Client: The target is a PepSY domain-containing protein from Alphaproteobacteria: MKTPLIIATLIATFAPAAAFATDDCPSVPRDQWLSVAAITAKAEKLGYKVRKVEVDDGCLEAYATDKAGKRVEIYFHPGTGNVVKVKADD

The starting nanobody, numbered sequentially along its chain, is: QVKLEESGGGLVQAGGSLRLSCAASGRTSSILHMGWFRQTPGKERELVAAINVGINKTHYADSVKGRFTISRDNAKSTVYLQMNSLKPEDTAVYYCAARLIVPRKDYWGPGTQVTVSS

Structure prediction before any mutation:
Amino acid sequence: MKTPLIIATLIATFAPAAAFATDDCPSVPRDQWLSVAAITAKAEKLGYKVRKVEVDDGCLEAYATDKAGKRVEIYFHPGTGNVVKVKADD
Amino acid sequence: QVKLEESGGGLVQAGGSLRLSCAASGRTSSILHMGWFRQTPGKERELVAAINVGINKTHYADSVKGRFTISRDNAKSTVYLQMNSLKPEDTAVYYCAARLIVPRKDYWGPGTQVTVSS
């Protein structure tokens, strides 16, 4: 008498958080850095409301709120002002 | 909104080459990343190659390094994937993807089939 064990495999749908690679902040000499005011203006032009800007990990990091009211951290290349990465501020 | 449209997929013999194209249209000025992912049945979608637009840095999966090259045409908001020395294990649906800064959201193309026969 054979009773086959049917193992119901729960497919855990990891949402494919197919994720782009995370980029590191650059190493840029401090005398080449843009001002906090310049970074604030760039973030506001993107449509963010900026609460503060800090130095973090070699970037100028803007703590900001998007149009939906969600908090984000926007990491700017301090020499060019281009965005390096954006993280949720949970 | 961003729309992505892939082209260049198809059937090719092992050792051959294909070039994929992905054209982005719409609000392309806030794109942070563009790149290529692939998926085979029963497996998770995986990153193949990507460009960070802000710093022009490329990333490749280890399995494709030296064989695939991602490039971007800034004037056309288009990325390309040159796929050389193709192997049967490269057979997959290839998806173009873009990550935007504003809104903070990812957009995907419909996918293009690449089939590499031995």

Consultant: All structures and binding effects here are computed rather than measured.

Client: What does H33N/A50S do? The binder's His33 in CDR1 and Ala50 in CDR2 both rest on target Phe20, and His33 hydrogen-bonds to target Asp23.

Consultant: It is predicted to stabilize the complex and becomes the working design. Both new residues still meet Phe20, the bond from position 33 is lost, and binder Glu44 gains contact with target Pro16. A smaller residue at 33 may ease the fit, though neither swap is isolated.

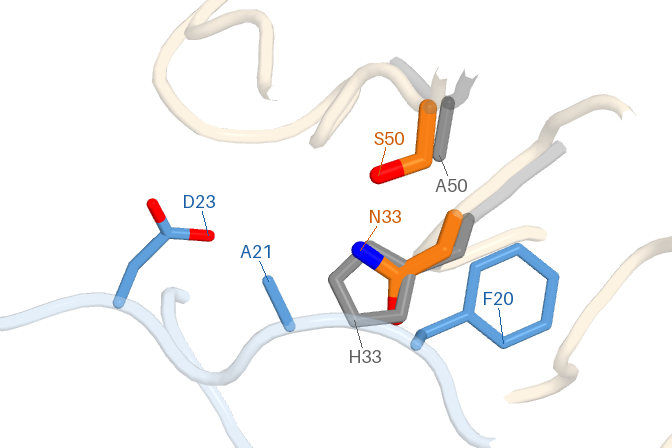
H33N/A50S beside target Phe20, Ala21 and Asp23, with old side chains gray, new ones orange and target residues blue. Dashes in these pictures mark polar contacts in a single prediction; only those that persist from model to model count as bonds in the text.

Client: And S50V/K57N/H59N? In CDR2, Ser50 touches target Phe20, Lys57 grazes target Asp23, and His59 lies against target Ala21 while hydrogen-bonding to Asp23.

Consultant: This is predicted to destabilize the complex greatly, leaving no reliable binding arrangement. The shorter asparagine at 59 might fail to reach Asp23, or valine might crowd Phe20.

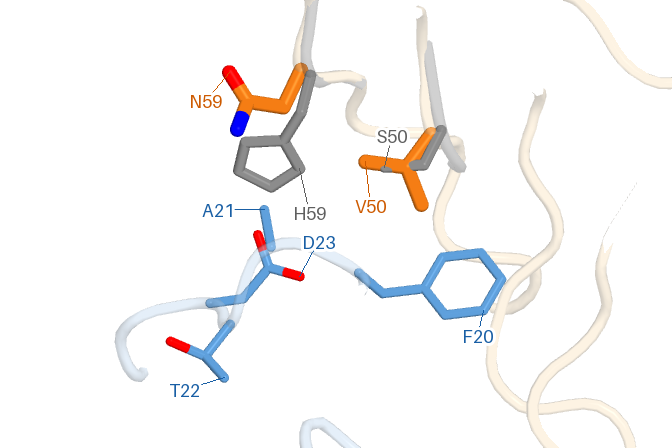
H59N and S50V overlaid on the earlier pose, near target Phe20, Ala21 and Asp23.

Client: What about L32F/G35A/I101V? Binder Leu32 covers target Val83, Val84 and Lys85, and Gly35 just brushes target Phe20. Ile101 in CDR3 touches Val83 and makes a backbone hydrogen bond to target Tyr48.

Consultant: A large destabilization is predicted, and the variant's placement is uncertain. It adds bulk at 32 and 35 while trimming 101, and any of these could upset a close hydrophobic fit.

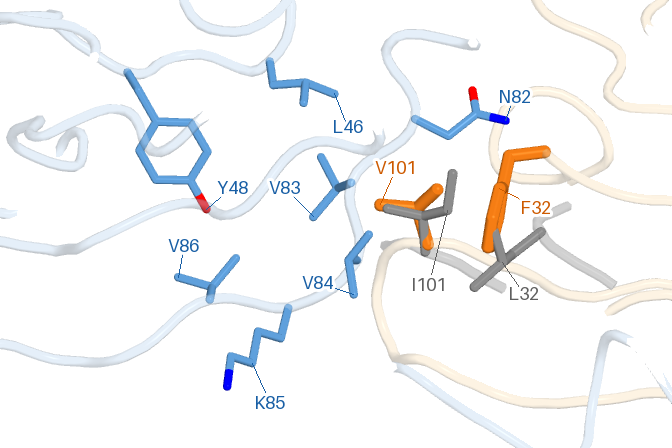
L32F and I101V with target residues including Tyr48, Val83 and Lys85.

Client: How does S50W/I55V/I101L fare? Ser50 sits against the target's Phe20, Ile55 in CDR2 against its Asp23, and Ile101 against its Val83 and Tyr48.

Consultant: The complex is predicted to be strongly destabilized, with no dependable model of the interface. Tryptophan is far larger than serine, so crowding at Phe20 is plausible, but the other swaps may contribute.

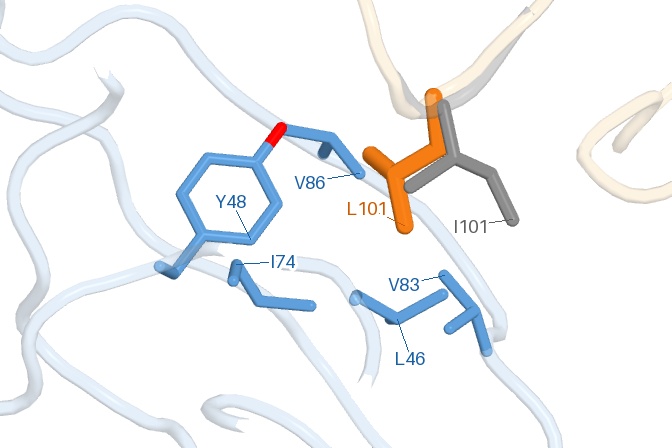
I101L superimposed on the earlier pose, near target Tyr48, Val83 and Val86.

Client: Take I55V/A97L. Binder Ile55 leans on target Asp23, and Ala97 in CDR3 on target Phe20.

Consultant: The pair is predicted to destabilize the complex severely, and no clear binding mode emerges. Leucine may intrude on the space the phenyl ring needs, while valine offers Asp23 less surface.

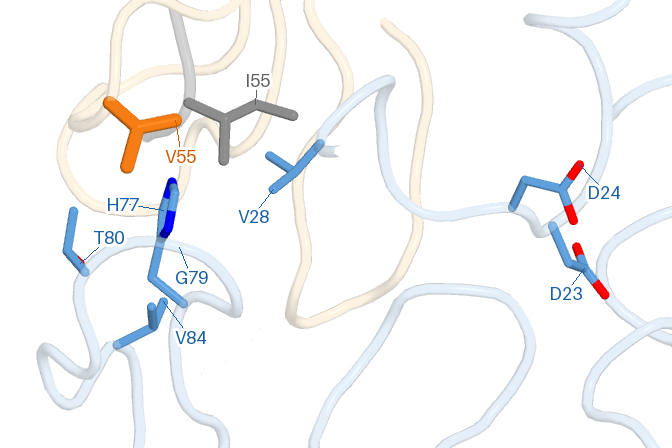
I55V with nearby target residues including Asp23, Asp24 and Val84.

Client: What happens with S50T/G54Y? Ser50 contacts target Phe20, and the backbone of Gly54 in CDR2 hydrogen-bonds to target Asn82.

Consultant: Predicted stability falls sharply, and the nanobody has no settled position. Threonine's extra methyl group could press on Phe20, but the effect cannot be separated from that of tyrosine.

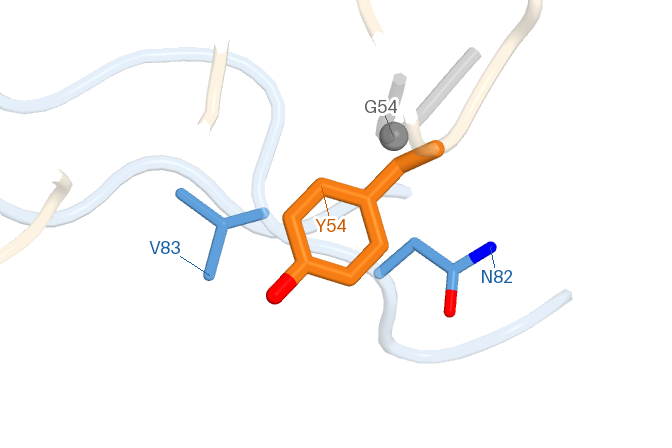
G54Y laid over the earlier pose, beside target Asn82 and Val83.

Client: And L32F/K57P? Leu32 lies across the target's Val83 to Lys85, while Lys57 hardly reaches its Asp23.

Consultant: These swaps are predicted to destabilize the complex heavily, without a trustworthy structure to inspect. A rigid ring may not suit leucine's site, and proline could distort CDR2 even from the edge of the interface.

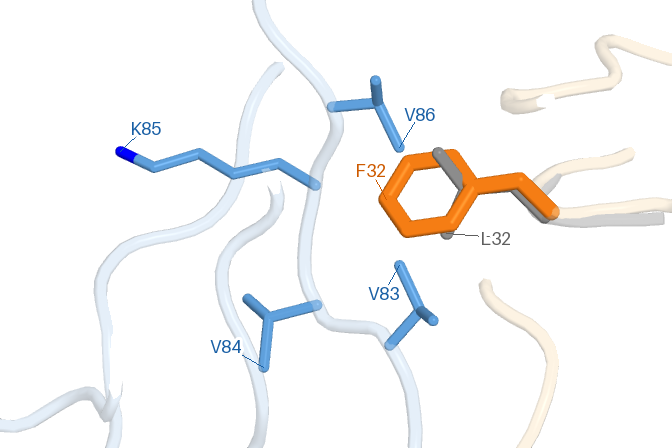
L32F overlaid on the earlier pose, by target Val83, Val84, Lys85 and Val86.

Client: What of L32Y/K57Y/I101V? Leu32 and Ile101 share target Val83, Ile101 also bonds to target Tyr48, and Lys57 skims target Asp23.

Consultant: The prediction is a major destabilization, with the docking unresolved. Every aromatic tried at 32 has gone this way, suggesting that leucine fits better, although each came with other swaps.

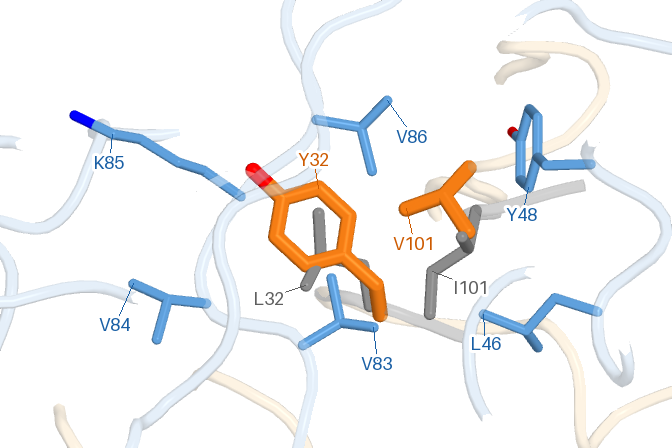
L32Y and I101V placed on the earlier pose, near target Tyr48, Val83 and Lys85.

Client: How about I55V/R99Y? Ile55 meets target Asp23, and Arg99 in CDR3 lies against target Phe20.

Consultant: This variant is predicted to destabilize the complex substantially and has no credible bound arrangement. Arginine's flexible chain may follow the ring in a way tyrosine cannot. However, I55V recurs in strongly destabilized variants and could itself be responsible.

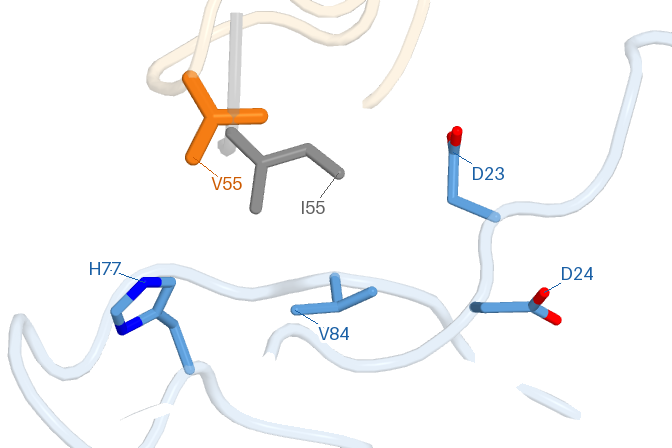
I55V superimposed on the earlier pose, with target Asp23, Asp24, His77 and Val84.

Client: What does R104L/K105Y do? In CDR3, Arg104 lies along target Val86, Lys87 and Ala88 and hydrogen-bonds to the Val86 backbone. Lys105 has no lasting contact with the target.

Consultant: It is predicted to stabilize the complex, so both swaps enter the working design. Leu104 gives up the hydrogen bond, keeps those neighbors and adds target Val72. A nonpolar side chain probably suits this valine-rich surface, which also has a positive lysine. Tyr105 makes no steady contact, though it could help indirectly.

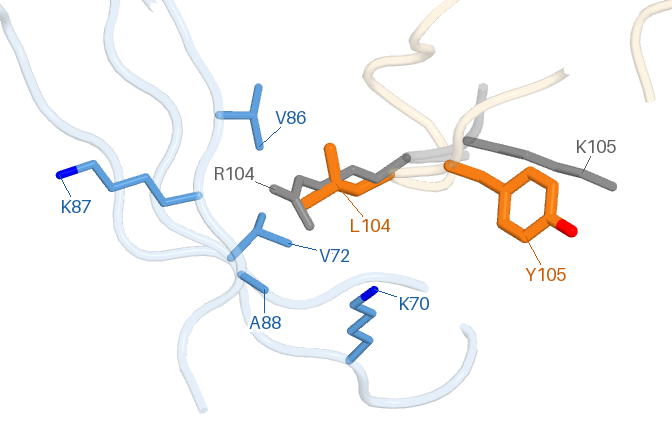
R104L/K105Y beside target Lys70, Val72, Val86, Lys87 and Ala88.

Client: And S50A/N56G/L104R? Ser50 touches the target's Phe20, Asn56 in CDR2 has no persistent contact, and Leu104 covers the target's Val72 and Val86 to Ala88.

Consultant: A steep loss of stability is predicted, with no well-defined interface. Arginine may forfeit the Val72 contact, and glycine may loosen CDR2. Yet Ala50 and Arg104 were both in the starting design, so the contacts don't explain so large a drop.

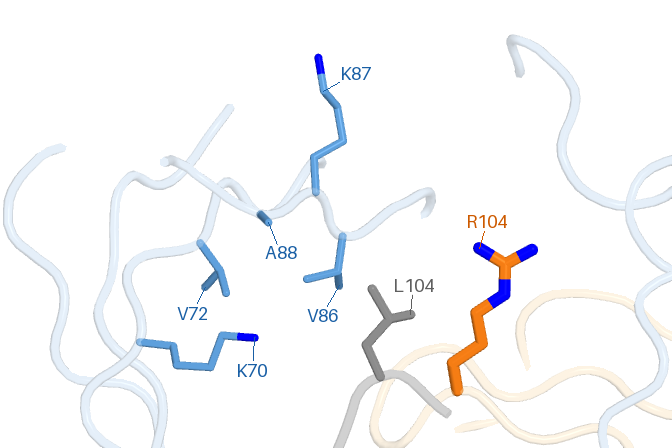
L104R with target residues including Val72, Val86 and Ala88.

Client: What about S50M/I101N/L104T? Ser50 borders target Phe20. Ile101 now touches target Val83 and Val86 besides bonding to target Tyr48, and Leu104 spans target Val72 and Val86 to Ala88.

Consultant: Together they are predicted to destabilize the complex greatly, and its geometry is uncertain. More polar residues at 101 and 104 probably cover the valines poorly, and methionine adds bulk beside Phe20.

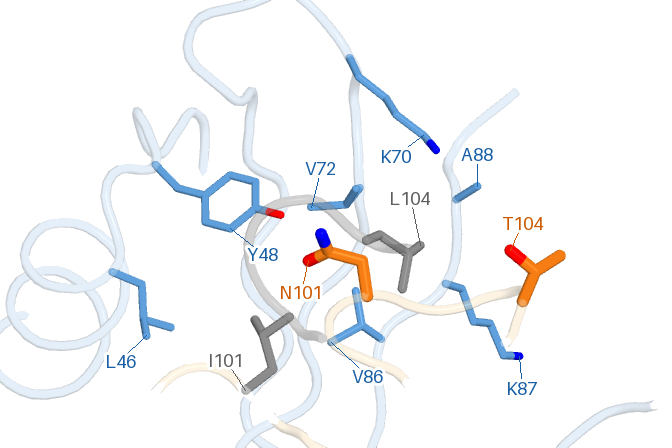
L104T and I101N laid over the earlier pose, near target Tyr48, Val72 and Val86.

Client: How does N33L/I101W fare? Asn33 rests on the target's Phe20, and Ile101 sits by its Tyr48, Val83 and Val86.

Consultant: Strong destabilization is predicted, and no convincing placement appears. Tryptophan may be too large for isoleucine's site, so this says little about Leu33 alone.

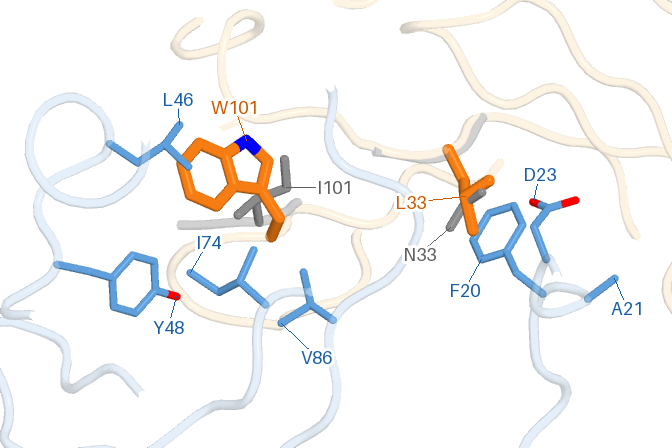
I101W and N33L overlaid on the earlier pose, near target Phe20, Tyr48 and Val86.

Client: And N33F/I101L, replacing the same Asn33 at target Phe20 and Ile101 at target Tyr48, Val83 and Val86?

Consultant: That is predicted to destabilize the complex, though less drastically. Phe33 still meets Phe20. Leu101 keeps the backbone bond and touches target Tyr48, Ile74 and Val86, but leaves Val83. Binder Val102 loses Tyr48, and binder Leu32 trades target Lys85 for Val86. Leucine's different branching may shift the packing, though Phe33 could share the cost.

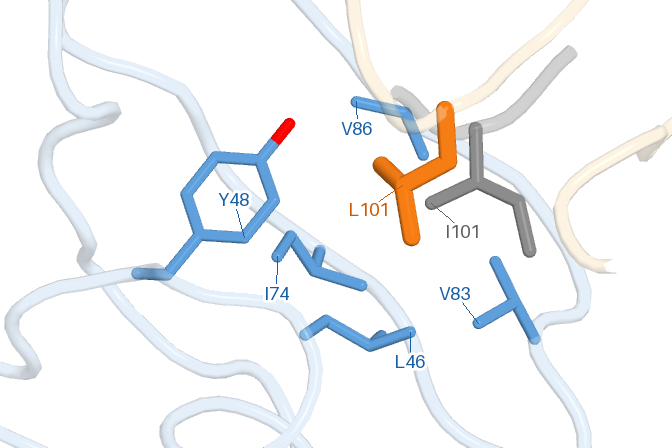
I101L among target Leu46, Tyr48, Ile74, Val83 and Val86.

Client: What happens with N33L/S50G/G54W? Asn33 and Ser50 both touch target Phe20, and Gly54 bonds to target Asn82 through its backbone.

Consultant: The variant is predicted to stabilize the complex and becomes the working design. Trp54 retains the backbone bond and lies against target Leu46, Asn82 and Val83. Leu33 meets Phe20, and while Gly50 has no steady contact, binder Leu47 now reaches that ring. New hydrogen bonds join binder Asn52 to the Val83 backbone, and the backbone of binder Leu104 to target Lys70.

Tryptophan probably covers exposed hydrophobic surface, while glycine may make room around Phe20. Leu33 and an aromatic at 54 each appeared in destabilized variants, so the accompanying swaps seem to matter.

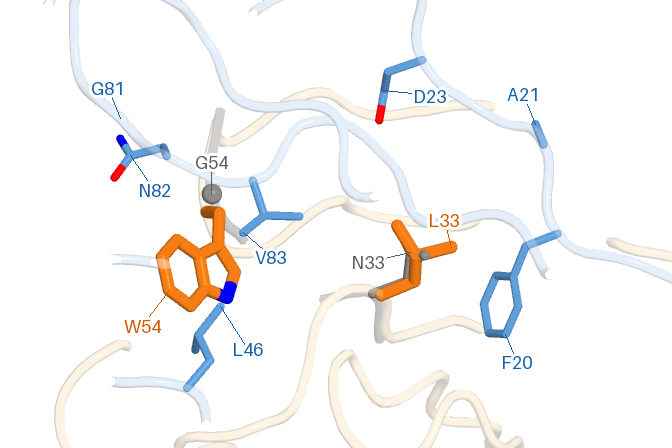
G54W and N33L with target residues including Phe20, Leu46, Asn82 and Val83.

Client: What of N52W/I55M/K57N in CDR2? Asn52 hydrogen-bonds to the target's Asp23 and to the backbone of its Val83 and Val84. Ile55 presses on Asp23, and Lys57 only grazes it.

Consultant: The complex is predicted to be severely destabilized, with no reliable structure. Tryptophan cannot reproduce the bonds of asparagine's compact amide, which is a likely cause, although it is not isolated.

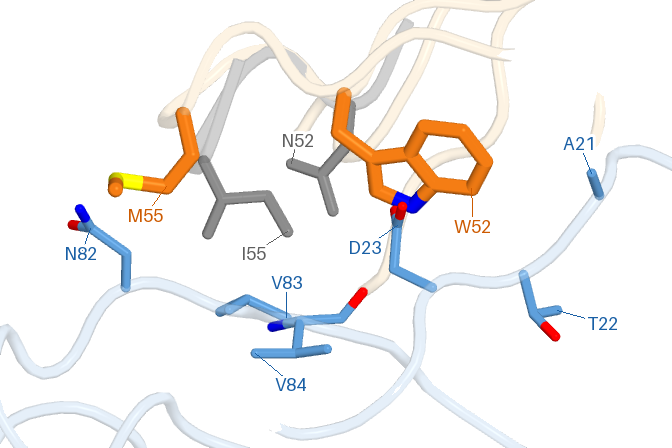
N52W and I55M placed on the earlier pose, near target Asp23, Val83 and Val84.

Client: And L33N/W54G? Leu33 touches target Phe20, while Trp54 covers target Leu46, Asn82 and Val83 and bonds to Asn82.

Consultant: This reversal is predicted to destabilize the complex. Asn33 still meets Phe20 and Gly54 keeps the backbone bond, but the tryptophan's packing disappears. So do the bonds from binder Asn52 to Val83 and binder Leu104 to target Lys70, and binder Leu47's contact with target Ala21. Since Gly50 remains, Leu33, Trp54 or both appear to contribute in their own right.

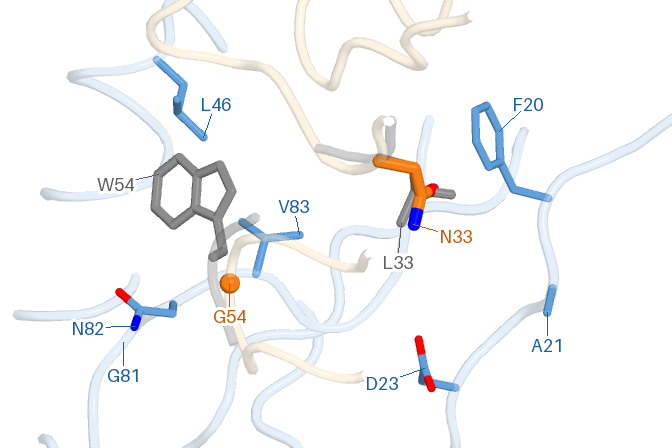
W54G and L33N with target residues including Phe20, Leu46, Asn82 and Val83.

Client: What does L33F/I55S/V102P do? Leu33 sits on the target's Phe20, Ile55 on its Asp23, and Val102 in CDR3 on its Leu46 and Tyr48.

Consultant: It is predicted to destabilize the complex greatly, leaving the binding mode undefined. Proline may reshape CDR3 next to Ile101's backbone bond, serine offers less packing surface, and phenylalanine may fit less well than leucine.

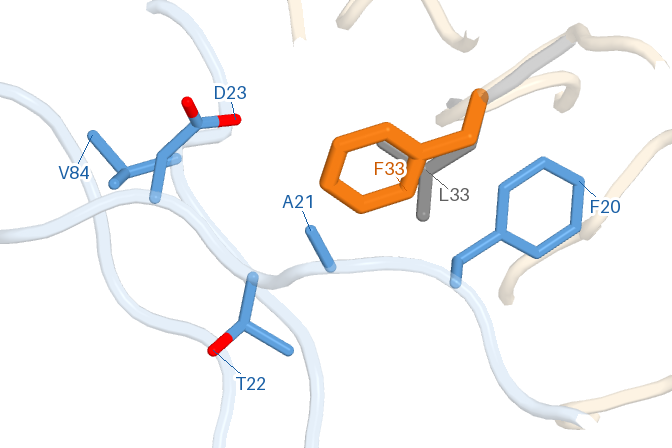
L33F superimposed on the earlier pose, near target Phe20, Ala21 and Asp23.

Client: Which design is best overall?

Consultant: The working design, carrying H33L/A50G/G54W/R104L/K105Y relative to the start. It is predicted to form a far more stable complex than the starting nanobody, with a confidently modelled interface.

Its sequence is: QVKLEESGGGLVQAGGSLRLSCAASGRTSSILLMGWFRQTPGKERELVAGINVWINKTHYADSVKGRFTISRDNAKSTVYLQMNSLKPEDTAVYYCAARLIVPLYDYWGPGTQVTVSS

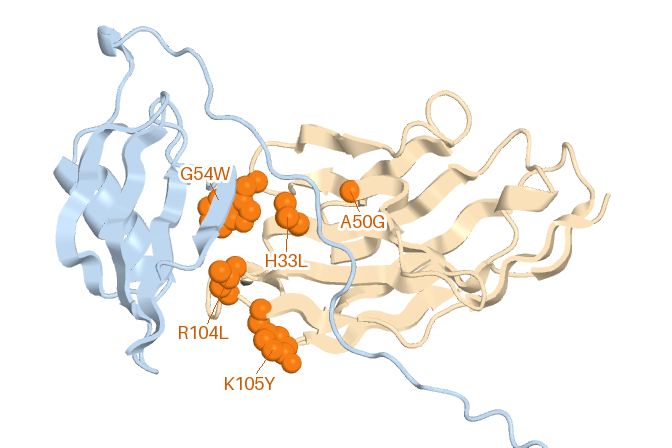
The whole final complex, with the target pale blue, the binder pale orange and side chains that differ from the start as orange spheres.

Client: What does this target want from a binder?

Consultant: The predictions favor a close, largely nonpolar enclosure for target Phe20, formed by binder Leu33, Phe37, Leu47, Ala97 and Arg99, with little bulk at position 50. At target Asp23 they favor retaining hydrogen bonds from binder Asn52 and His59, with Ile55 alongside. Asn52 also ties into the target's backbone at Val83 and Val84.

The target's Leu46, Tyr48, Val72, Val83 and Val86 appear to want hydrophobic cover, supplied by tryptophan at binder position 54 and branched aliphatic side chains at 32, 101, 102 and 104. The backbones of 54, 101 and 104 add bonds to target Asn82, Tyr48 and Lys70, respectively.

The predictions disfavor aromatics at binder positions 32 and 52, residues larger than serine at 50, polar residues at 104, proline at 57 or 102, and the replacements tried for Ile55 and Ile101. All of those swaps came in combinations, so these cautions are inferences rather than separately established effects.